A lysine sits near the middle of this site, on a target helix, with its positive charge exposed to any binder that settles there. Around it are small alanine and serine side chains, an arginine, and a loop carrying an aspartate and a tyrosine. The target is a winged helix DNA-binding domain-containing protein from the Terrabacteria group, and the binder is a nanobody, a single antibody domain that makes contact mainly through three loops, CDR1, CDR2 and CDR3. Every pose and every effect on binding described here comes from computer prediction, not from a laboratory measurement.

Target sequence: MNARDLTDVDRTIHAPARLMIMTILKGADVDFVYLLRETGLSKGNLATHLAKLEASGYVGVHKEGRGTLSKTTYRMTGAGQAAFARYREQLQRIVDSTAPRGRLEPG

Starting binder sequence: QVQLQESGGGLVEAGGSLRLSCLGSGLISSFEIMGWFRQAPGKEREFVASIFTSDGRTNYADSVKGRFTISRDNAKNTVYLQMSSLKPEDTAVYYCAGIYEDDTRVWGQGTQVTVSS

Co-folded model of the target and the binder:
């Protein structure tokens, strides 16, 4: 593993707030109030991170219902799913590279 | 901080095409992500398309896939949105946006696109 590999993580995902959001959305489509509660972020901070995830194309907005009572949910897009999978693979390589130097113990 | 200025909006018939341009006052390569958003009267601003500086990867809203193409010309310091097969529901003010790595966002002033039936 080259040192450059350790810095090739997707910076859009590799932030505490955005990682939390992406992890939640991997499991379910949810609304803003749910994300606010589960992430513990302030309203403004959550909105900022969602805006960046939307601008990246990783998170989409889906309206549920019809007429004036429609409800907005957030979802991970196909591009977001692919990016998250690549991110997880890169993190696994980083984790493996930081493992303590092991010794076999007499048994 | 780079400033963004859109151009190329106008009136076009349904089925027509239009190309929007977004010119930076400084290097647009300083943004992590550039993109286009739009806002129709009485509606919330919505994502249209994005392009990543690092690898040129693009993403699109479902409503515009196959009809719109985002591209970047670093030599002209410009991001484009090529719109084709335009529909009346594409009528909106189109905004160019740039997002720095530290999440600072820069917006253009917007350009009106009106699609008549």
């Amino acid at each position: 593993m080259n040192a450059r590999d350790l810095t090739d993580v997707d910076r859009t995902i590799h932030a505490p707030a955005r990682l939390m959001i992406m992890t939640i959305l991997k499991g379910a489509d949810v609304d803003f109030v749910y994300l606010l509660r589960e992430t513990g972020l302030s309203k403004g901070n959550l909105a900022t991170h969602l805006a960046k995830l939307e601008a990246s194309g990783y998170v989409g907005v889906h309206k549920e219902g019809r007429g004036t009572l429609s409800k907005t949910t957030y979802r991970m897009t196909g591009a977001g799913q692919a990016a998250f999978a690549r991110y997880r693979e890169q993190l696994q390589r980083i984790v493996d590279s930081t493992a303590p130097r092991g010794r076999l113990e007499p048994g | 901080q780079v400033q963004l200025q859109e151009s190329g909006g106008g009136l076009v018939e349904a089925g027509g095409s239009l190309r929007l341009s977004c010119l930076g006052s400084g290097l647009i390569s300083s943004f992590e992500i550039m993109g286009w958003f739009r806002q129709a009267p009485g509606k919330e601003r919505e994502f249209v398309a994005s392009i990543f500086t690092s690898d040129g990867r693009t993403n699109y809203a479902d409503s515009v896939k196959g009809r719109f193409t985002i591209s970047r010309d670093n030599a002209k310091n410009t991001v484009y949105l090529q719109m084709s097969s335009l529909k009346p529901e594409d009528t909106a003010v189109y905004y160019c946006a740039g997002i720095y790595e530290d999440d600072t966002r820069v917006w253009g002033q917007g350009t009106q696109v009106t699609v008549s039936s």

Residues are numbered sequentially along each chain, not by an antibody numbering scheme. The central lysine is the target's Lys52. In the starting pose, the binder's Glu32 in CDR1 and Asp103 in CDR3 both form salt bridges with it, while the binder's Ile99 packs against it. CDR2 lies over the target's Ala55, Ser56 and Tyr58. Each trial makes one change to the baseline, which is the best design so far, and a change is kept only if the predicted binding improves.

Trial 1 is R57W, in CDR2. In the baseline, the binder's Arg57 forms a salt bridge with the target's Asp10 and a hydrogen bond with its Tyr58, though it also sits near the like charge of the target's Arg86. Record for R57W. Predicted outcome: a large loss of affinity. The model finds no placement it trusts, so there are no new contacts to read. A likely reason is that tryptophan has no positive charge to pair with Asp10. The baseline is unchanged.

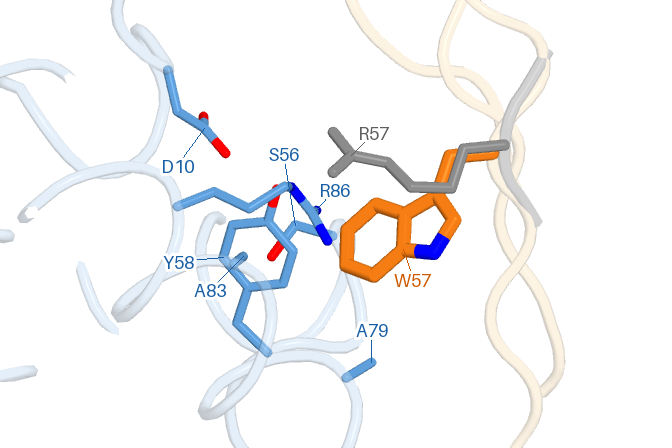
R57W, with the old side chain in gray, the new one in orange and the target's residues, including Asp10, Tyr58 and Arg86, in blue; the variant is laid onto the earlier design's pose. Only one of the repeated predictions is pictured each time, with dashes for its possible hydrogen bonds; only those that persist from model to model count as bonds in the text.

Trial 2 is R57L, at the same position, where Arg57 still holds Asp10 and Tyr58. The R57L variant shows reduced predicted binding to the target, a plain loss. Again the pose is not dependable. Leucine is smaller than tryptophan but equally uncharged, so the missing partner for Asp10 probably matters here too. Moving a positive charge away from Arg86 does not make up for it. Arg57 stays.

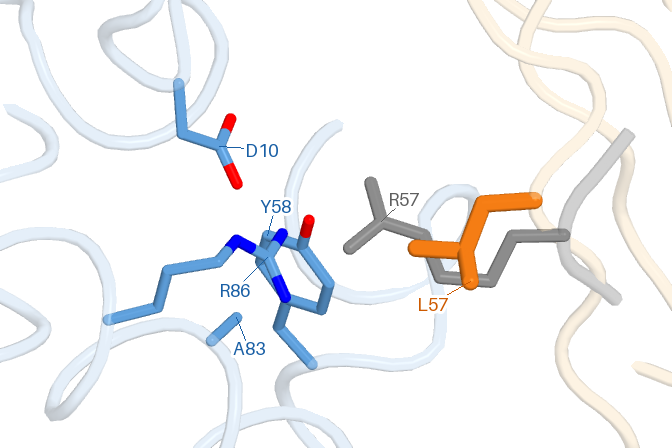
R57L beside the target's Asp10, Tyr58, Ala83 and Arg86.

Trial 3 is S50I, also in CDR2. The binder's Ser50 is a small residue whose side chain hydrogen-bonds to the backbone of the target's Ala55 and Ser56. Under S50I, the predicted affinity of this binder moves sharply downward. No reliable pose emerges. Isoleucine is bulkier and its side chain cannot hydrogen-bond, so it probably gives up what serine provides. The baseline keeps Ser50.

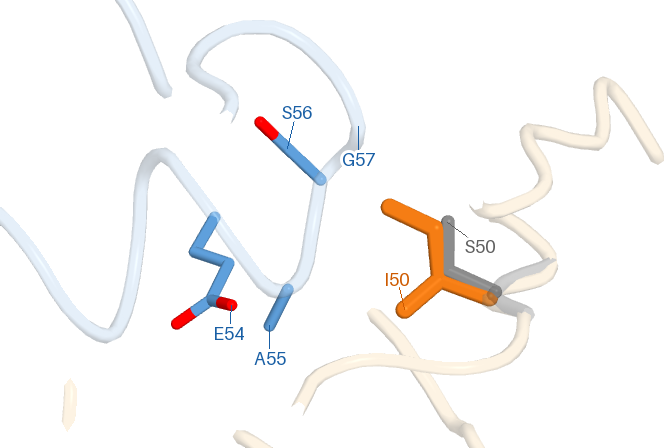
S50I against the target's Glu54, Ala55, Ser56 and Gly57, with the variant laid onto the earlier design's pose.

Trial 4 is S50L, replacing the same serine and its hydrogen bonds to the backbone of Ala55 and Ser56. Predicted binding by the S50L variant trails that of the baseline by a wide margin. The model is once more unsure where the binder sits. Leucine shares isoleucine's drawbacks, being larger than serine and nonpolar, and the same inference applies. The baseline does not change.

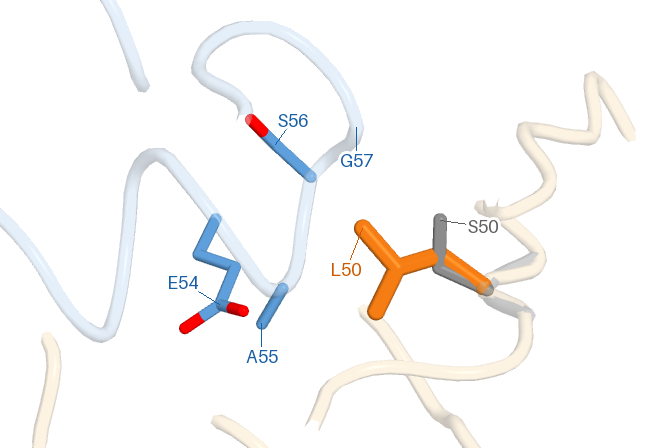
S50L against the target's Glu54, Ala55, Ser56 and Gly57, with the variant laid onto the earlier design's pose.

Trial 5 is S50T. Threonine keeps serine's hydroxyl, the group behind the contacts with Ala55 and Ser56, and adds one methyl. Introducing S50T into the binder lowers its predicted affinity for the target, and by a large step. The pose is too uncertain to show what happens to the hydrogen bonds. Since the hydroxyl is still present, its loss cannot be the explanation; the added bulk may be, but the contacts do not settle it. Ser50 remains.

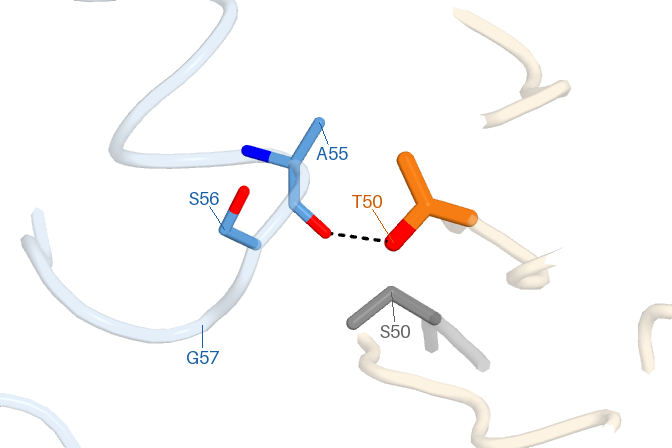
S50T near the target's Ala55, Ser56 and Gly57.

Trial 6 is I99Y, in CDR3. The binder's Ile99 packs on the target's Lys52. Record for I99Y. Predicted outcome: a plain gain of affinity. Tyr99 packs on both Ala51 and Lys52, probably because its larger aromatic side chain covers more of the helix. Not everything improves: the framework residues Phe37 and Phe47 lose some packing, and Ser50 loses its hydrogen bond to Ser56 while gaining packing on Ala55. I99Y is carried forward, and the design with Tyr99 is the new baseline.

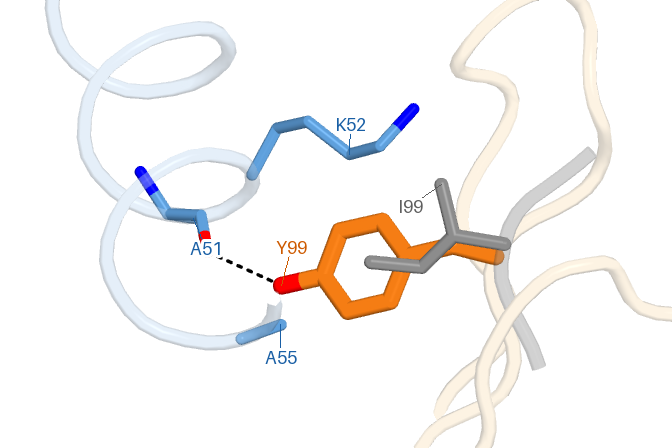
I99Y over the target's Ala51, Lys52 and Ala55.

Trial 7 is D103Q, in CDR3. The binder's Asp103 forms salt bridges with the target's Arg18 and Lys52. The D103Q variant shows essentially unchanged predicted binding to the target. Gln103 hydrogen-bonds to Arg18 and His49 and packs on Thr48 and Lys52. Phe37, Phe47 and Phe52 gain packing, while Ser50 loses its packing on Ala55. Glutamine is neutral but polar, so its hydrogen bonds may offset the lost charge pairing. With no gain, Asp103 stays in the baseline.

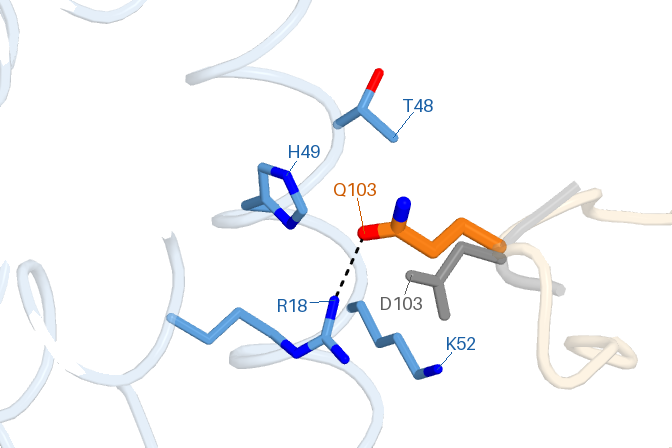
D103Q among the target's Arg18, Thr48, His49 and Lys52.

Trial 8 is R105M, at the far end of CDR3, where the binder's Arg105 makes only slight contact with the target's Ala51. Under R105M, the predicted affinity of this binder does not move noticeably. Met105 has no lasting contact with the target, and Ile33 loses its packing on Lys52. A residue that contributes so little can probably be exchanged at little cost. The baseline keeps Arg105.

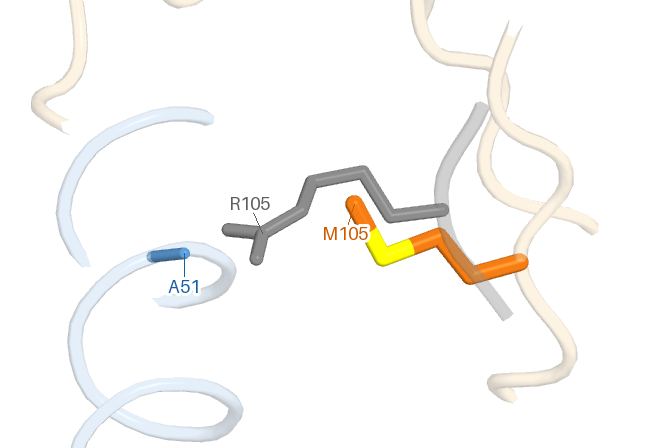
R105M near the target's Ala51.

Trial 9 is I33H, in CDR1. The binder's Ile33 packs on the target's Lys52 and Ser56. Predicted binding by the I33H variant falls far short of the baseline's. The model cannot place this variant with confidence. Histidine is more polar than isoleucine and can carry a positive charge, which would be unwelcome beside Lys52; either could contribute. Ile33 is retained.

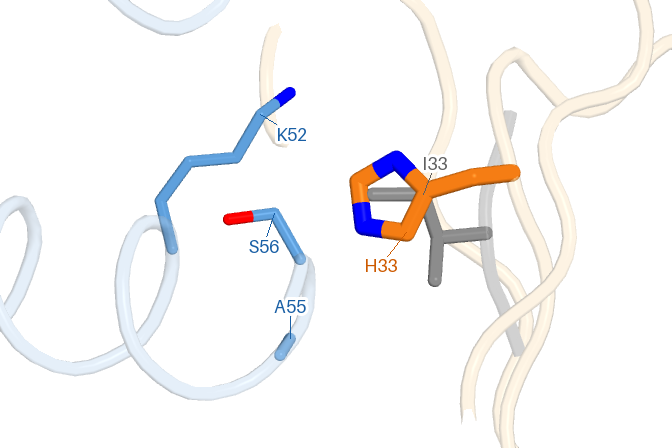
I33H beside the target's Lys52, Ala55 and Ser56.

Trial 10 is E32D, also in CDR1. The binder's Glu32 forms a salt bridge with the target's Lys52, and aspartate has the same charge on a shorter side chain. Introducing E32D into the binder raises its predicted affinity for the target, a plain gain. Asp32 keeps the salt bridge. Elsewhere, Phe37 packs on Glu54 and Ala55, and the binder's Glu44 forms a salt bridge with the target's Lys63, while Ser50 and Asn59 each lose a packing contact. The retained charge fits the site, but the improvement may owe more to these surrounding shifts than to position 32 itself. E32D joins I99Y in the new baseline.

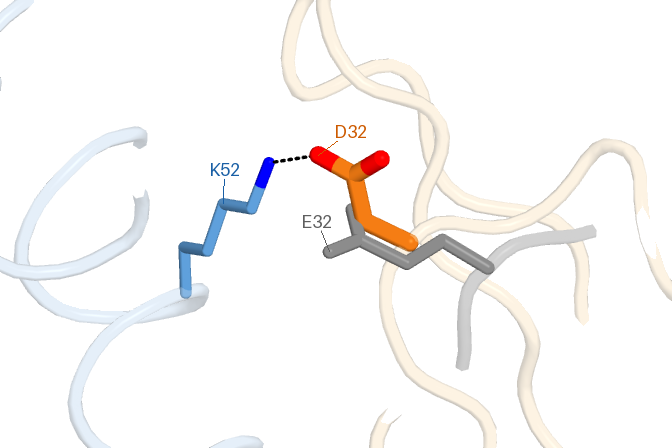
E32D facing the target's Lys52.

Trial 11 is D103Y. In the current baseline, Asp103 forms salt bridges with the target's Arg18 and Lys52 and packs on Thr48 and Lys52. Record for D103Y. Predicted outcome: a plain loss of affinity. Tyr103 packs on Thr48 and His49 but has no polar contact with Arg18 or Lys52. Packing alone probably does not replace those links to two positive charges. The baseline stands.

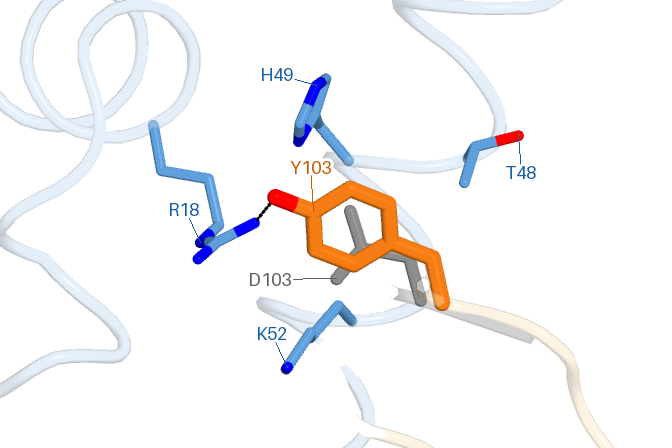
D103Y among the target's Arg18, Thr48, His49 and Lys52.

Trial 12 is N59S, in CDR2. The side chain of the binder's Asn59 hydrogen-bonds to the backbone of the target's Ser56 and packs on Ala79. The N59S variant shows reduced predicted binding to the target, a plain loss. Ser59 only grazes the stretch from Glu54 to Gly57, and Asp103 loses its packing on Lys52. Serine is polar but smaller, so it probably falls short of what asparagine reaches. Asn59 stays.

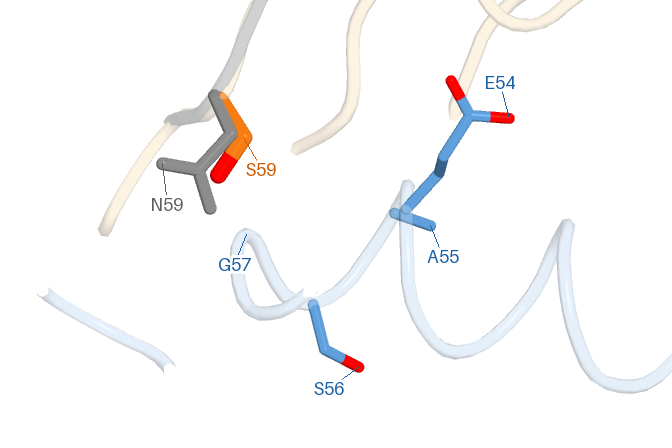
N59S near the target's Glu54, Ala55, Ser56 and Gly57, with the old binder laid onto the new pose.

Trial 13 is D103N. Asp103 still has its salt bridges to the target's Arg18 and Lys52 and its packing on Thr48 and Lys52; asparagine is nearly the same size but carries no charge. Under D103N, the predicted affinity of this binder moves upward, a plain gain. Asn103 hydrogen-bonds to both Arg18 and Lys52 and still packs on Thr48. Its polar side chain evidently keeps both partners in the model, but the contacts do not explain why this should beat a charged pairing. D103N is carried forward, alongside E32D and I99Y.

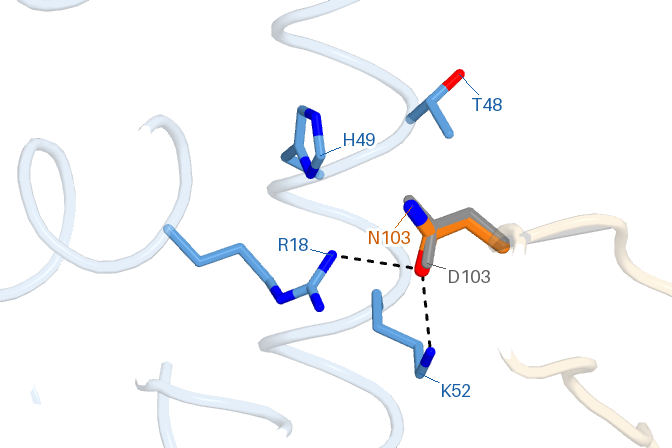
D103N among the target's Arg18, Thr48, His49 and Lys52.

Trial 14 is N59Y, replacing the asparagine that hydrogen-bonds to the backbone of the target's Ser56 and packs on Ala79. Predicted binding by the N59Y variant trails the baseline's by a wide margin. Tyr59 packs on Ser56, Gly57 and Ala79, but the hydrogen bond is gone. Phe37 and Glu44 also lose contacts, while Ser50 gains packing on Ala55. Tyrosine's bulk is a plausible cause of the disturbance. The baseline is unchanged.

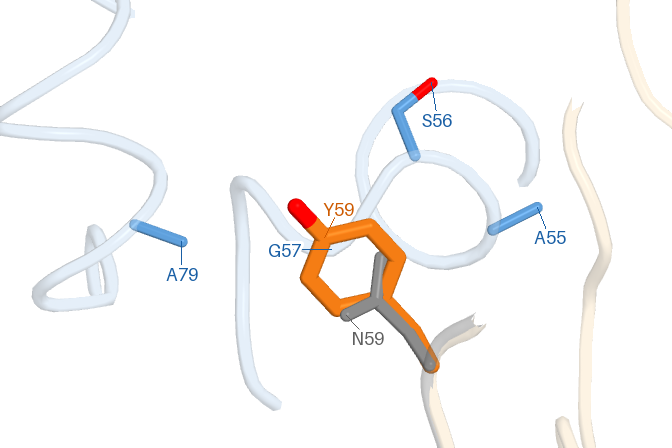
N59Y over the target's Ala55, Ser56, Gly57 and Ala79, with the old binder laid onto the new pose.

Trial 15 is N59V, which again replaces Asn59 and its contacts with Ser56 and Ala79. Introducing N59V into the binder lowers its predicted affinity for the target, a plain loss. Val59 packs on Gly57 only, though Asn103 gains packing on Lys52. Valine's nonpolar side chain cannot make asparagine's hydrogen bond, which likely accounts for part of the loss. Asn59 remains.

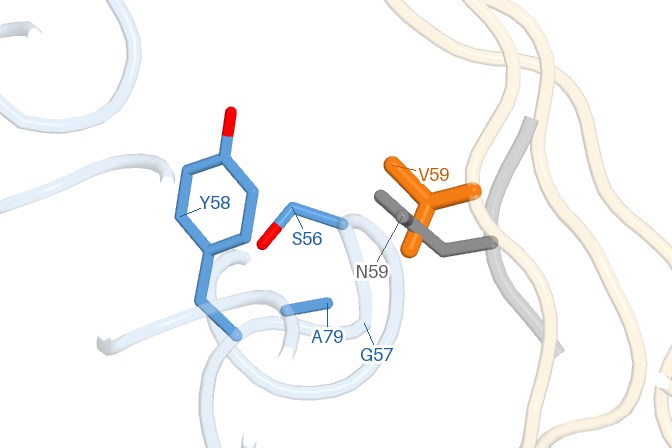
N59V near the target's Ser56, Gly57, Tyr58 and Ala79.

Trial 16 is S50F, at the serine that hydrogen-bonds to the backbone of the target's Ala55 and Ser56. Record for S50F. Predicted outcome: a large loss of affinity. No trustworthy pose results. Phenylalanine is much larger than serine and cannot hydrogen-bond through its side chain, so both size and polarity count against it. Ser50 stays in the baseline.

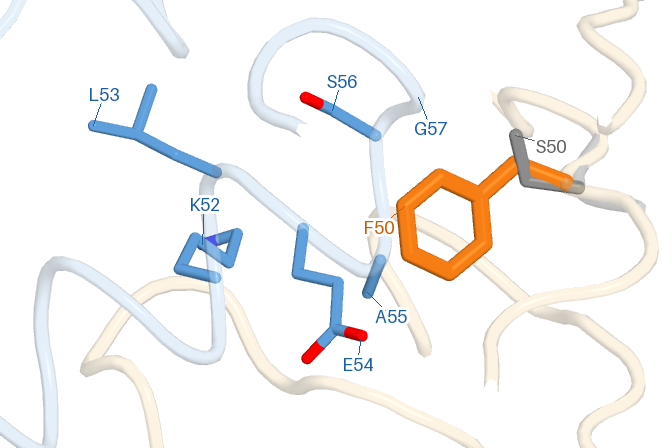
S50F against the target's Lys52, Glu54, Ala55, Ser56 and neighboring residues, with the variant laid onto the earlier design's pose.

Trial 17 is F52D, in CDR2. The binder's Phe52 packs on the target's Ser56 and Tyr58. The F52D variant shows strongly reduced predicted binding to the target. Its position on the target cannot be predicted reliably. Aspartate is small and charged, and probably cannot supply the packing of an aromatic ring. The baseline keeps Phe52.

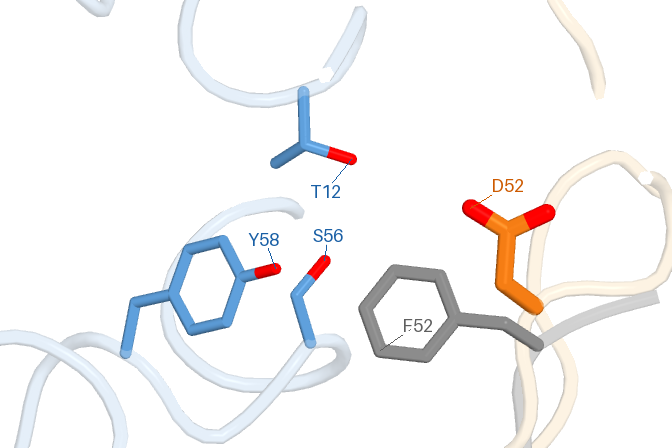
F52D near the target's Thr12, Ser56 and Tyr58.

Trial 18 is S50T, the change from trial 5, now made in a baseline that carries Asp32, Tyr99 and Asn103. Ser50 again hydrogen-bonds to the backbone of Ala55 and Ser56. Under S50T, the predicted affinity of this binder does not move appreciably. Thr50 hydrogen-bonds to the backbone of Ala55 and packs on Ala55 and Ser56; Ile33 gains packing on Ala55, and the binder's Glu101 forms a salt bridge with the target's Arg11. The hydroxyl still serves, and the altered surroundings may make the extra methyl tolerable. Without a gain, serine stays.

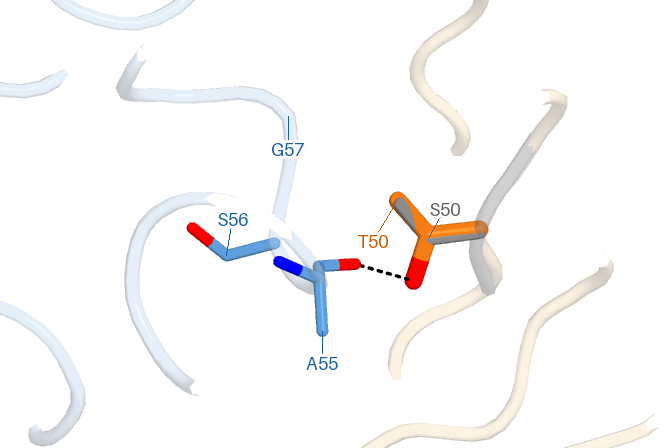
S50T, in the later baseline, near the target's Ala55, Ser56 and Gly57.

Trial 19 is Y99L. The binder's Tyr99 packs on the target's Ala51, Lys52 and Ala55. Predicted binding by the Y99L variant falls far below that of the baseline. Leu99 still packs on Lys52 and Ala55 but loses Ala51. Nearby, the backbone of Tyr100 loses its hydrogen bond to Lys52, and Asn103 loses the one to Arg18. Leucine is smaller and not aromatic, so it probably supports this part of CDR3 less well. Tyr99 stays.

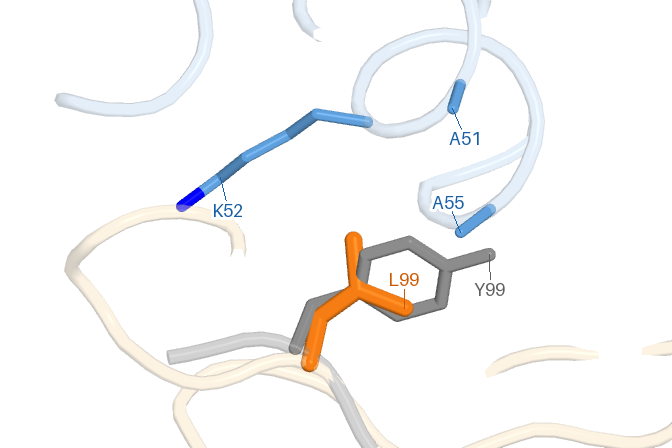
Y99L over the target's Ala51, Lys52 and Ala55.

The best design overall is therefore the baseline from trial 13, carrying E32D + I99Y + D103N. Its predicted binding is far better than that of the starting binder, and its modelled interface is confident.

Final binder sequence: QVQLQESGGGLVEAGGSLRLSCLGSGLISSFDIMGWFRQAPGKEREFVASIFTSDGRTNYADSVKGRFTISRDNAKNTVYLQMSSLKPEDTAVYYCAGYYEDNTRVWGQGTQVTVSS

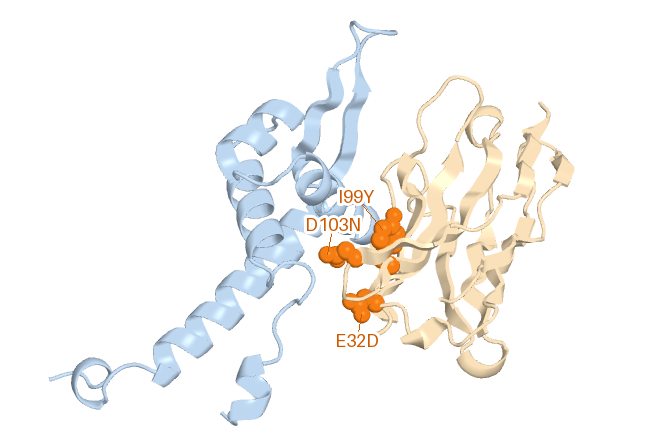
The whole final complex, with the target in pale blue, the binder in pale orange and the side chains that differ from the start as orange spheres.

For this target, the predictions favor a binder that answers Lys52 from several sides. Position 32 suits an acidic side chain, with aspartate preferred to glutamate. Position 99 favors tyrosine over isoleucine or leucine, spread across Ala51 and Lys52. Position 103 needs a polar group that reaches Arg18: asparagine does best, aspartate and glutamine are workable, and tyrosine is worse.

CDR2 is less forgiving. Position 57 favors arginine, facing Asp10, over leucine or tryptophan. Position 59 favors asparagine over serine, valine or tyrosine. Position 50 wants a small side chain with a hydroxyl; serine is the safer choice, since threonine fails in the starting design and merely holds even later, while larger nonpolar groups do badly. Phe52 and Ile33 look best left as packing residues, though each rests on a single trial. Position 105 appears free to vary, also on one trial.

What to avoid, then, is bulk at position 50, loss of the positive charge at 57, and a negative charge at 52 in place of the aromatic ring. A good contact list is not enough by itself: tyrosine at 59 packs on more residues than asparagine, yet is predicted to bind far worse.